The target is a bacterial UspA domain-containing protein.

Target sequence: MGFPSNWLIATNGSKYASEAVKHAGLLSSLLNNKPTVTILVVADNKESEDTAKGIVEMAKFLFETNSGPEMDPELAVEIGEPGKTIIKTAEKLGCDQIFIGGADFKWDINDGKPGGISNYIIDKFNGVITVVK

Starting minibinder: RVYTEEEVIELAREAARRTNFHVKIDFRDGRTLLVKPNGEVVPFDAFEEDVPYFEFDLDENGELDIVGPYVSDDEDDQ

In silico complex, binder last:
């Protein structure tokens, strides 16, 4: 029942995913009790894994420009389906808050409906979800 | 937070070094720079290599956005 203290930030390098990273960074800078933070990129396959590593390293850089130097987010790259992998990772790490970008996420495209991955996460995650549009 | 041009260039140098990716900077006045992982800065329109890069943009509030990666080998289909 406490304030969220273990955050997962899911990003794909898109504009709104980057806004979510910036928002989480700024928010952490305003809190007295600093959260544990993990930044996650989900790669579709092994071929895209090196690109995903670049995205997560750049996301750490962006997070730090907003959080300041005391935050040391953990970085994760996983291969799989984005929605399921985000939930699995959040459960494994005990995260109580997830940050994601809105409909402009590259992995949110599904049959013309915005926020397919976001809707999946909202349906499956029992914690705080922050969607940045 | 609002960044000066010098601050954005130095941020791009650090990001390029840490990630080992090229970084393009788009300034509001239309100028574009490319920052290489080794720290070299060149005009983007003089850079003809086909390598992926991240793009640093300042949004309407002067805040830094980072998007990518992109590849510049595409045709001019705007």
């Amino acid at each position: 029942m406490g304030f969220p203290s273990n955050w997962l930030i899911a990003t794909n390098g898109s504009k709104y995913a980057s806004e979510a990273v910036k928002h989480a960074g700024l928010l952490s800078s305003l809190l007295n009790n600093k959260p544990t933070v993990t930044i996650l990129v989900v790669a579709d396959n092994k071929e895209s894994e090196d690109t995903a590593k670049g995205i997560v390293e750049m996301a750490k850089f962006l997070f730090e420009t907003n959080s300041g130097p005391e935050m040391d987010p953990e970085l994760a790259v996983e291969i799989g389906e984005p929605g399921k992998t985000i939930i699995k990772t959040a459960e494994k790490l005990g995260c109580d808050q997830i940050f994601i970008g809105g409909a402009d996420f590259k992995w949110d495209i599904n049959d013309g409906k915005p926020g397919g991955i976001s809707n999946y996460i909202i349906d499956k995650f029992n914690g705080v979800i922050t969607v940045v549009k | 937070r609002v960044y000066t041009e010098e601050e954005v260039i130095e941020l791009a140098r650090e990001a390029a070094r840490r990630t080992n990716f090229h970084v393009k900077i788009d300034f509001r006045d239309g100028r574009t720079l490319l920052v290489k992982p080794n720290g070299e800065v060149v005009p983007f329109d003089a850079f003809e290599e086909d390598v992926p890069y991240f793009e640093f943009d300042l949004d309407e509030n002067g805040e830094l956005d980072i998007v990518g990666p992109y590849v510049s080998d595409d045709e001019d289909d705007q």

Every structure and every verdict on binding here comes from computation, not from experiment.

## Step 1: Position 67

Q: What follows from V67->T, in strand 5 of the starting binder?

A: Affinity is expected to stay about the same, so the starting design remains the reference, the best design so far. V67 rests against target S14 and K15, while threonine keeps only K15. The two side chains have similar branched shapes, which may be why trading a methyl for a hydroxyl is tolerated.

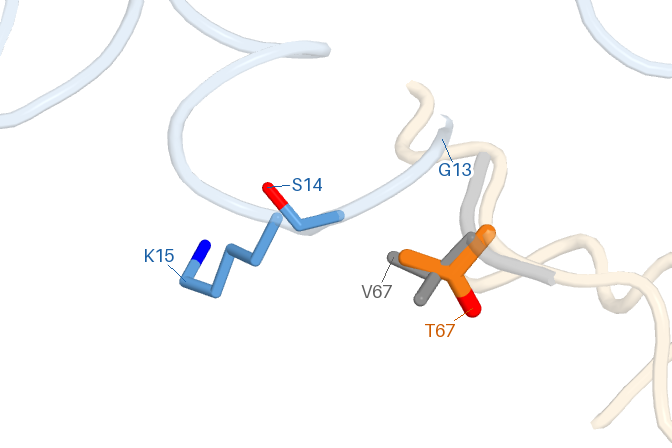
V67->T beside target G13, S14 and K15, with the old side chain in gray, the new one in orange and target residues in blue. The close-ups each come from a single predicted structure, whose polar contacts are dashed; the text counts only contacts that most of the models share.

## Step 2: Position 15

Q: How does A15->V, in the binder's helix 1, fare?

A: It is expected to reduce affinity sharply and is discarded. A15 lies against target M58 and F61, but the valine variant yields no reliable model of the complex. Although valine is greasy like those neighbors, its branched side chain probably needs more room than they leave.

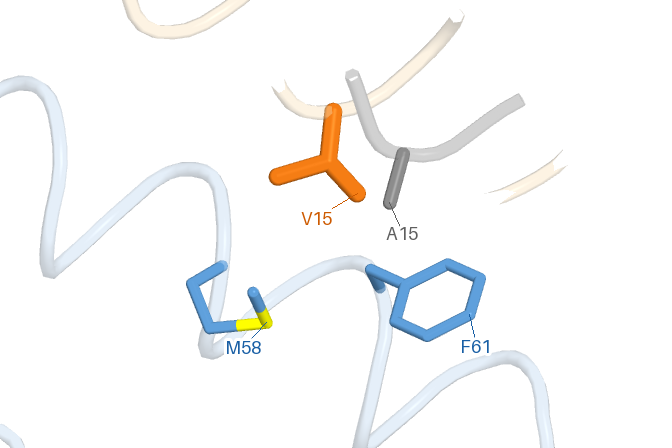
A15->V with target M58 and F61.

## Step 3: Positions 54 and 56

Q: What about F54->Y together with F56->L, both in the binder's strand 4?

A: The pair is expected to reduce affinity, and the reference stands. Binder F54 covers target G54, I55 and M58. Tyrosine still meets M58 and forms hydrogen bonds to the backbone of G54 and I55. Meanwhile, leucine at 56 loses the contact that phenylalanine makes with target F61. Lost aromatic packing or the cost of burying a hydroxyl could be responsible; this step cannot separate them.

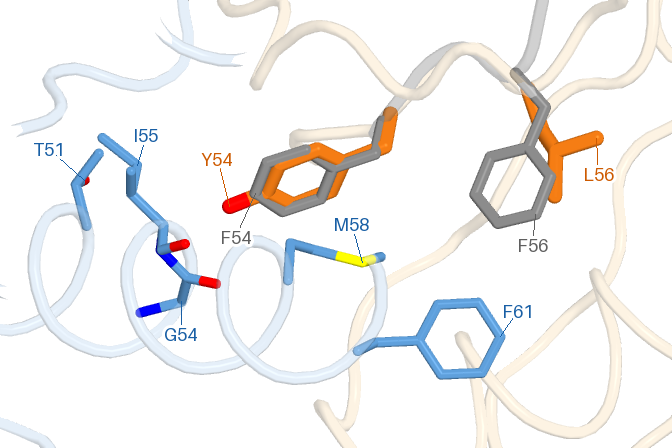
F54->Y and F56->L with target T51, G54, I55, M58 and F61.

## Step 4: Positions 15 and 76

Q: Suppose the binder takes A15->G in helix 1 and D76->E in its tail?

A: This combination is expected to enhance affinity and becomes the reference, carrying both replacements forward. Glycine only grazes target M58 and F61, yet binder F56 now reaches M58. Removing a methyl may let the surfaces settle closer. Position 76 has no lasting contact in either form, making glycine the likelier cause, though this step does not isolate it.

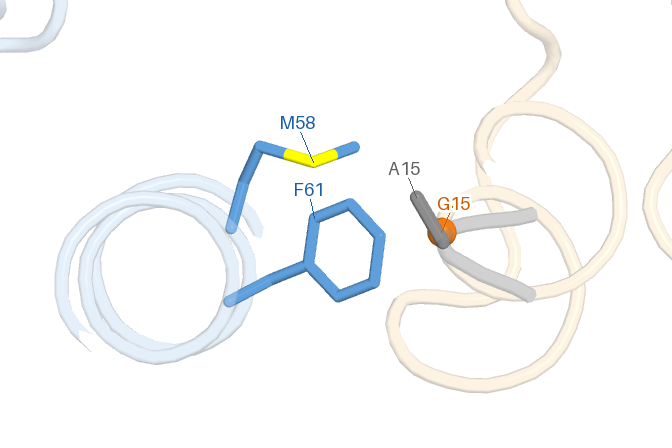
A15->G with target M58 and F61.

## Step 5: Positions 18, 21, 64 and 65

Q: What if the binder receives R18->M in helix 1, F21->Y in the following loop, and L64->R and D65->L in strand 5?

A: A large reduction in affinity is expected, and none is kept. In the reference, R18 leans on target F61 and forms a salt bridge with E64, despite lying near the positive K60. Binder F21 covers target G54, L64 makes a backbone hydrogen bond to target K22, and D65 pairs with K22 too. The variant cannot be placed with confidence. Removing those charged partners is a plausible cause, but no single replacement can be blamed.

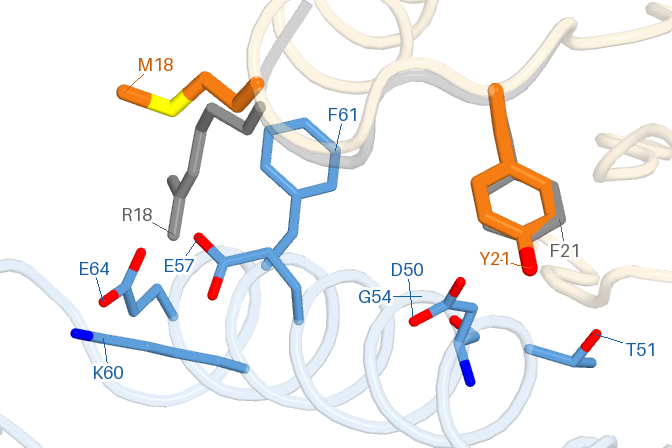
R18->M and F21->Y, laid onto the earlier design's pose, with target D50, T51, G54, E57, K60, F61 and E64.

## Step 6: Position 19

Q: Does T19->S, in the binder's helix 1, matter?

A: Serine is expected to enhance affinity, and it joins the reference. Threonine touches target E57 and M58, whereas serine sits against G54 and M58. Nearby, binder F21 picks up target T51, while binder F54 lets go of G54 and binder P69 of T51. Target G54 has no side chain, so a smaller residue opposite it plausibly lets the helices nest better.

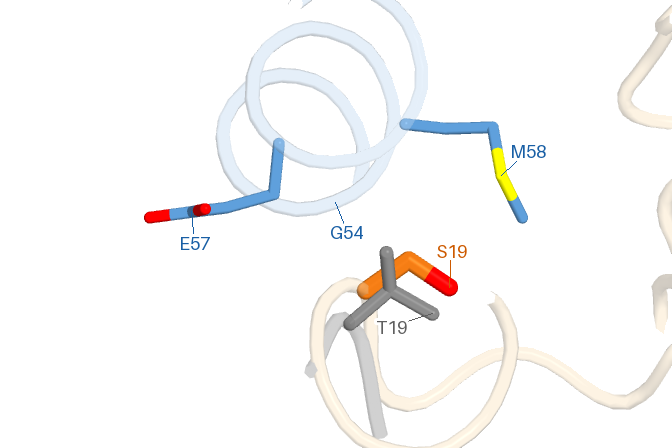
T19->S with target G54, E57 and M58.

## Step 7: Position 52

Q: What comes of P52->K, in a binder loop?

A: Expected affinity falls steeply, so proline stays. P52 has no steady contact, and lysine merely brushes target T51. The larger changes are elsewhere: binder I66 loses target F61 and its backbone hydrogen bond to S18, and binder V67 loses S14. Binder D65 gains a salt bridge with target K15, and P69 reaches G13. Strand 5 seems to shift, although that alone need not explain the drop.

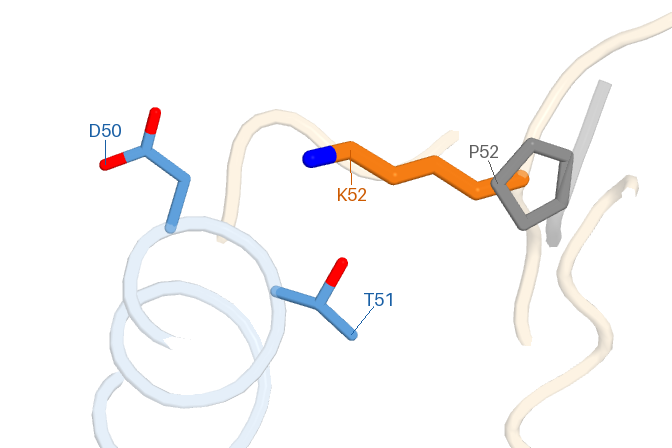
P52->K with target D50 and T51.

## Step 8: Positions 15, 16, 54 and 64

Q: How does the binder do with G15->N and A16->I in helix 1, F54->Y in strand 4 and L64->I in strand 5?

A: The set is expected to reduce affinity greatly and is dropped. No trustworthy binding arrangement emerges. In the reference, G15 and A16 both skim target M58, so enlarging them may crowd it, as valine at 15 seemed to. The replacements also disturb F54, which meets target I55 and M58, and L64, whose backbone bonds to K22. Their separate effects are unknown.

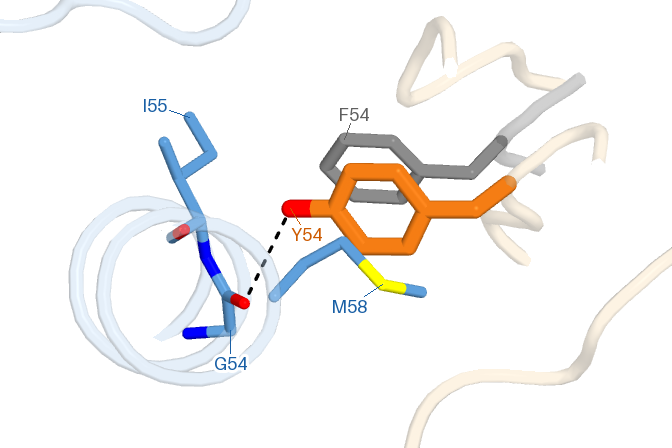
F54->Y with target G54, I55 and M58.

## Step 9: Positions 18 and 67

Q: What happens with R18->K in the binder's helix 1 and V67->D in strand 5?

A: Together they are expected to reduce affinity markedly, leaving the reference unchanged. Lysine keeps the positive charge but loses the salt bridge to target E64, and only brushes E57 and F61. Aspartate still meets target S14 and K15 and adds a hydrogen bond to the K15 backbone, while binder I66 loses F61. Arginine's reach and flat tip may matter beyond its charge, though aspartate could share the blame.

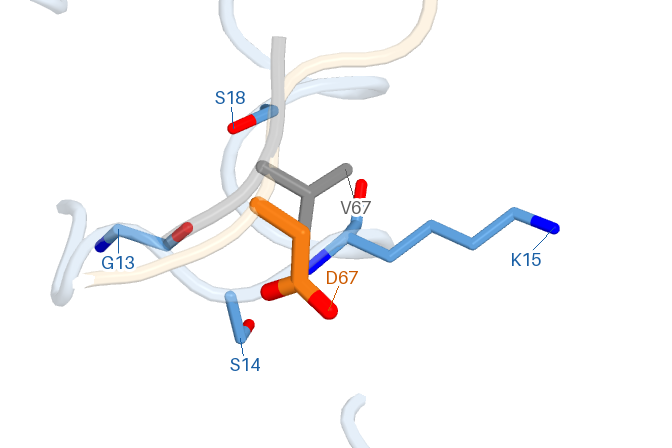
V67->D with target G13, S14, K15 and S18.

## Step 10: Positions 54 and 65

Q: And F54->L in the binder's strand 4, with D65->E in strand 5?

A: A severe reduction in affinity is expected, and both are rejected. The model finds no dependable placement for this variant. Leucine offers less surface than F54 to target I55 and M58. Glutamate keeps the charge of D65, which pairs with target K22 near the negative E19, but extends it farther. Either could upset the fit.

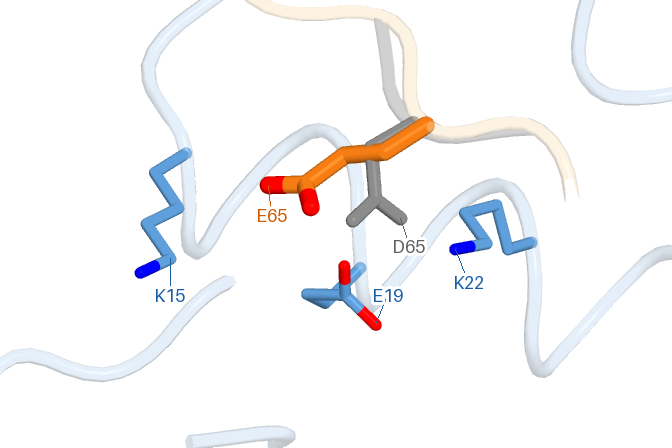
D65->E with target K15, E19 and K22.

## Step 11: Position 15

Q: What does G15->A, restoring the original residue in the binder's helix 1, do?

A: It is expected to reduce affinity, so glycine stays. Alanine restores fuller contact with target M58 and F61, which shows that more contact need not mean a better fit. Because this replacement stands alone, it supports crediting glycine in step 4. The position seems to work best when it leaves room.

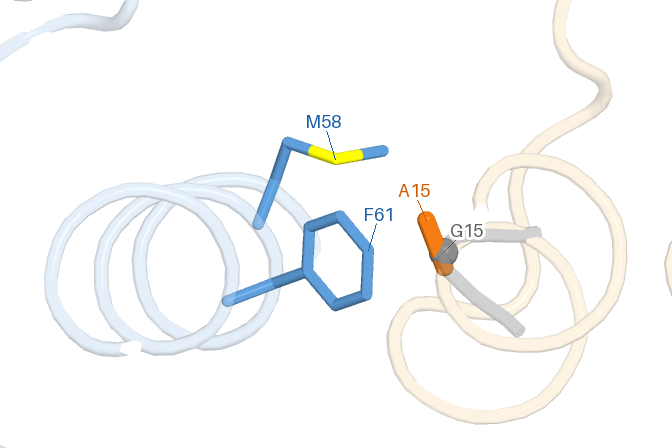
G15->A with target M58 and F61.

## Step 12: Positions 54 and 67

Q: How does F54->L fare alongside V67->I, in the binder's strands 4 and 5?

A: This pairing is expected to reduce affinity drastically and is set aside. With no credible complex, the new contacts cannot be read. Isoleucine adds bulk where valine meets target S14 and K15. However, F54->L is common to this step and step 10, which suggests, without proving, that target I55 and M58 prefer the broad phenyl ring.

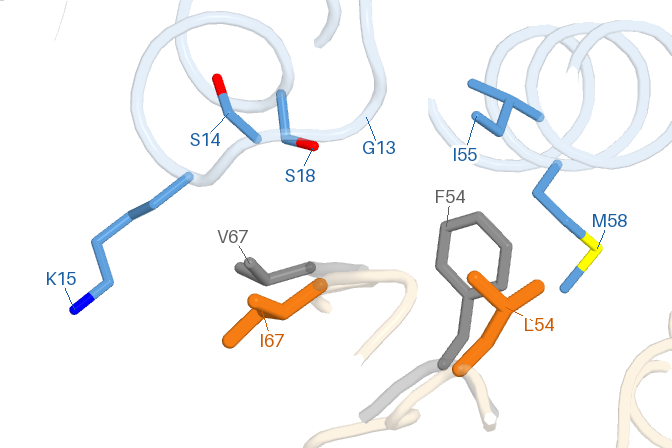
V67->I and F54->L with target G13, S14, K15, S18, I55 and M58.

## Step 13: Positions 18 and 19

Q: What of R18->H and S19->K, neighbors in the binder's helix 1?

A: Expected affinity is greatly reduced, and the reference holds. The variant's position on the target is unresolved. Histidine is shorter than arginine and mostly uncharged, so it is a poor substitute opposite target E64. Lysine brings a long, charged chain to where serine fits against target G54 and M58. Both are plausible causes.

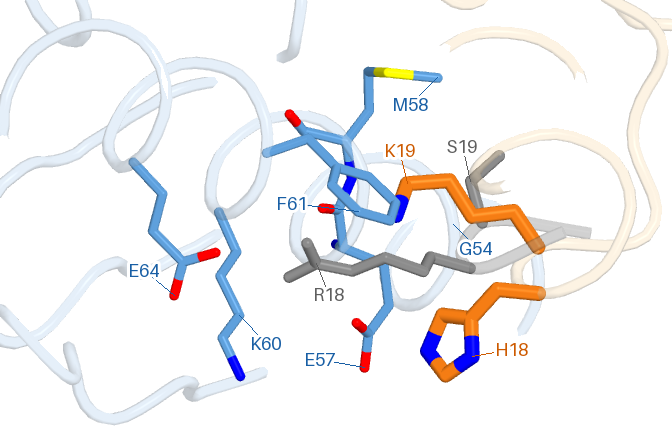
R18->H and S19->K with target G54, E57, M58, K60, F61 and E64.

## Step 14: Positions 19, 21, 28 and 32

Q: Suppose the binder takes S19->A in helix 1, F21->M and R28->P in loops, and T32->V in strand 2?

A: The group is expected to reduce affinity heavily and is not retained. Alanine preserves serine's contacts with target G54 and M58. Methionine, however, only skims G54, where F21 covers both T51 and G54, and binder I66 loses target F61. Losing the flat ring may matter. Positions 28 and 32 make no lasting target contact, but could alter the binder's fold.

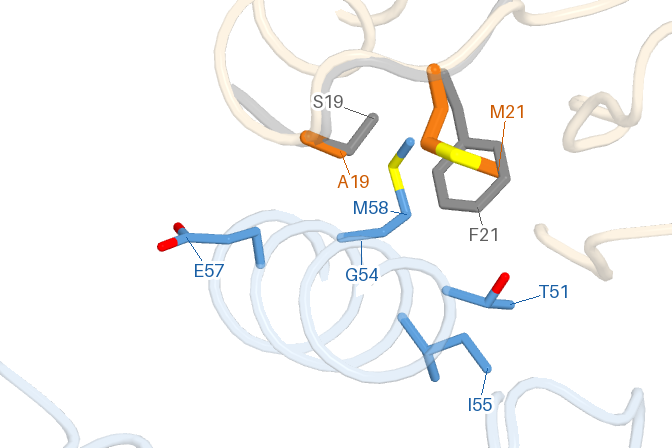
S19->A and F21->M with target T51, G54, I55, E57 and M58.

## Step 15: Positions 2, 5, 52 and 65

Q: What results from V2->S and E5->D near the binder's start, with P52->K in a loop and D65->E in strand 5?

A: The combination is expected to enhance affinity, and the whole set enters the reference. Positions 2 and 5 stay clear of the target. K52 grazes target D50 and T51, while E65 gives up the K22 salt bridge, no longer sits close to E19, and brushes K15. Binder F54 and P69 both gain target G13. As in step 7, I66 loses F61 and the S18 hydrogen bond, and V67 loses S14.

Relief of repulsion from target E19 might help, but the contacts do not explain why P52->K, so costly alone, is tolerated here. A replacement's effect can depend on its companions.

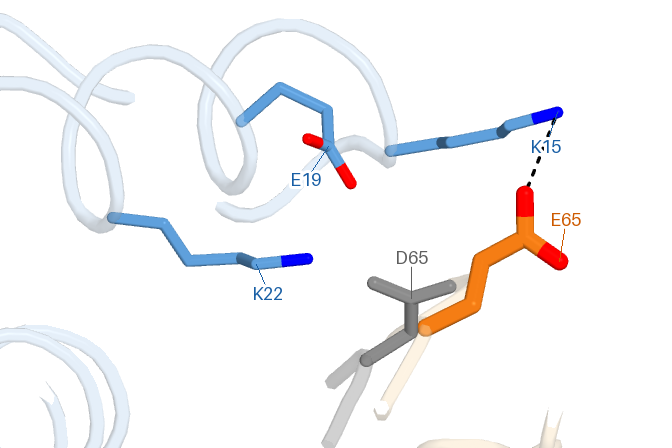
D65->E with target K15, E19 and K22.

## Step 16: Position 11

Q: What is the effect of L11->Y, in the binder's helix 1?

A: Little change in affinity is expected, so leucine stays. L11 touches target F61; tyrosine extends to L62 and T65 as well and forms a hydrogen bond with T65. Binder F56 loses F61 at the same time, so the gain and loss may cancel.

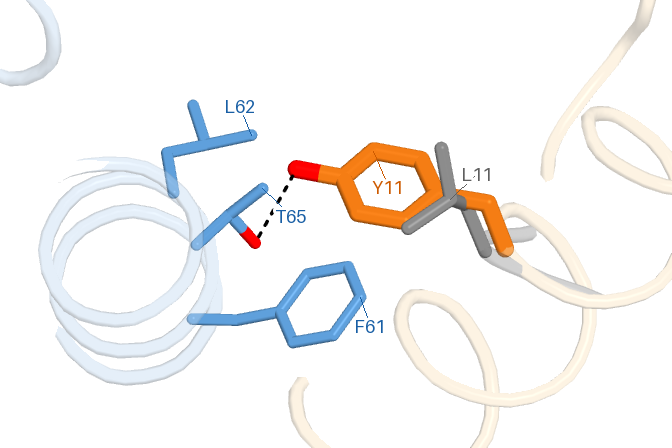
L11->Y with target F61, L62 and T65.

## What the predictions favor

The best design is the reference from step 15, carrying V2->S, E5->D, A15->G, T19->S, P52->K, D65->E and D76->E. Its interface is confidently modelled, and its affinity is expected to be far higher than that of the start.

Final minibinder: RSYTDEEVIELAREGARRSNFHVKIDFRDGRTLLVKPNGEVVPFDAFEEDVKYFEFDLDENGELEIVGPYVSDDEEDQ

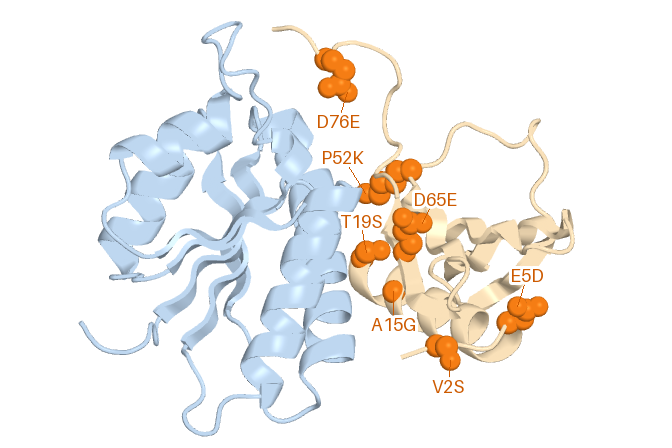
The whole final complex, with the target in pale blue, the binder in pale orange and side chains that differ from the start as orange spheres.

The predictions favor a close, largely nonpolar fit along the target helix bearing G54, I55, M58, F61 and L62. Binder positions facing it most tightly should be small: glycine at 15 and serine at 19, each supported by a single replacement. Around them, the favored design keeps phenylalanines at 21, over target G54; at 54, against G13, I55 and M58; and at 56, against M58 and F61. It also keeps R18, which lies on target F61 and pairs with E64. Evidence for those larger residues comes only from combined replacements.

Binder L11 and E14 flank target F61, I66 meets L62, P69 meets G13 and I55, and the L64 backbone bonds to target K22. Tyrosine at 11 and threonine at 67 appear tolerated in the designs where they are tried.

The predictions argue against added bulk at binder positions 15 and 19, and for caution in replacing the phenylalanines or R18. They also warn against using K52 without its companions, or assuming that an extra hydrogen bond makes a better binder.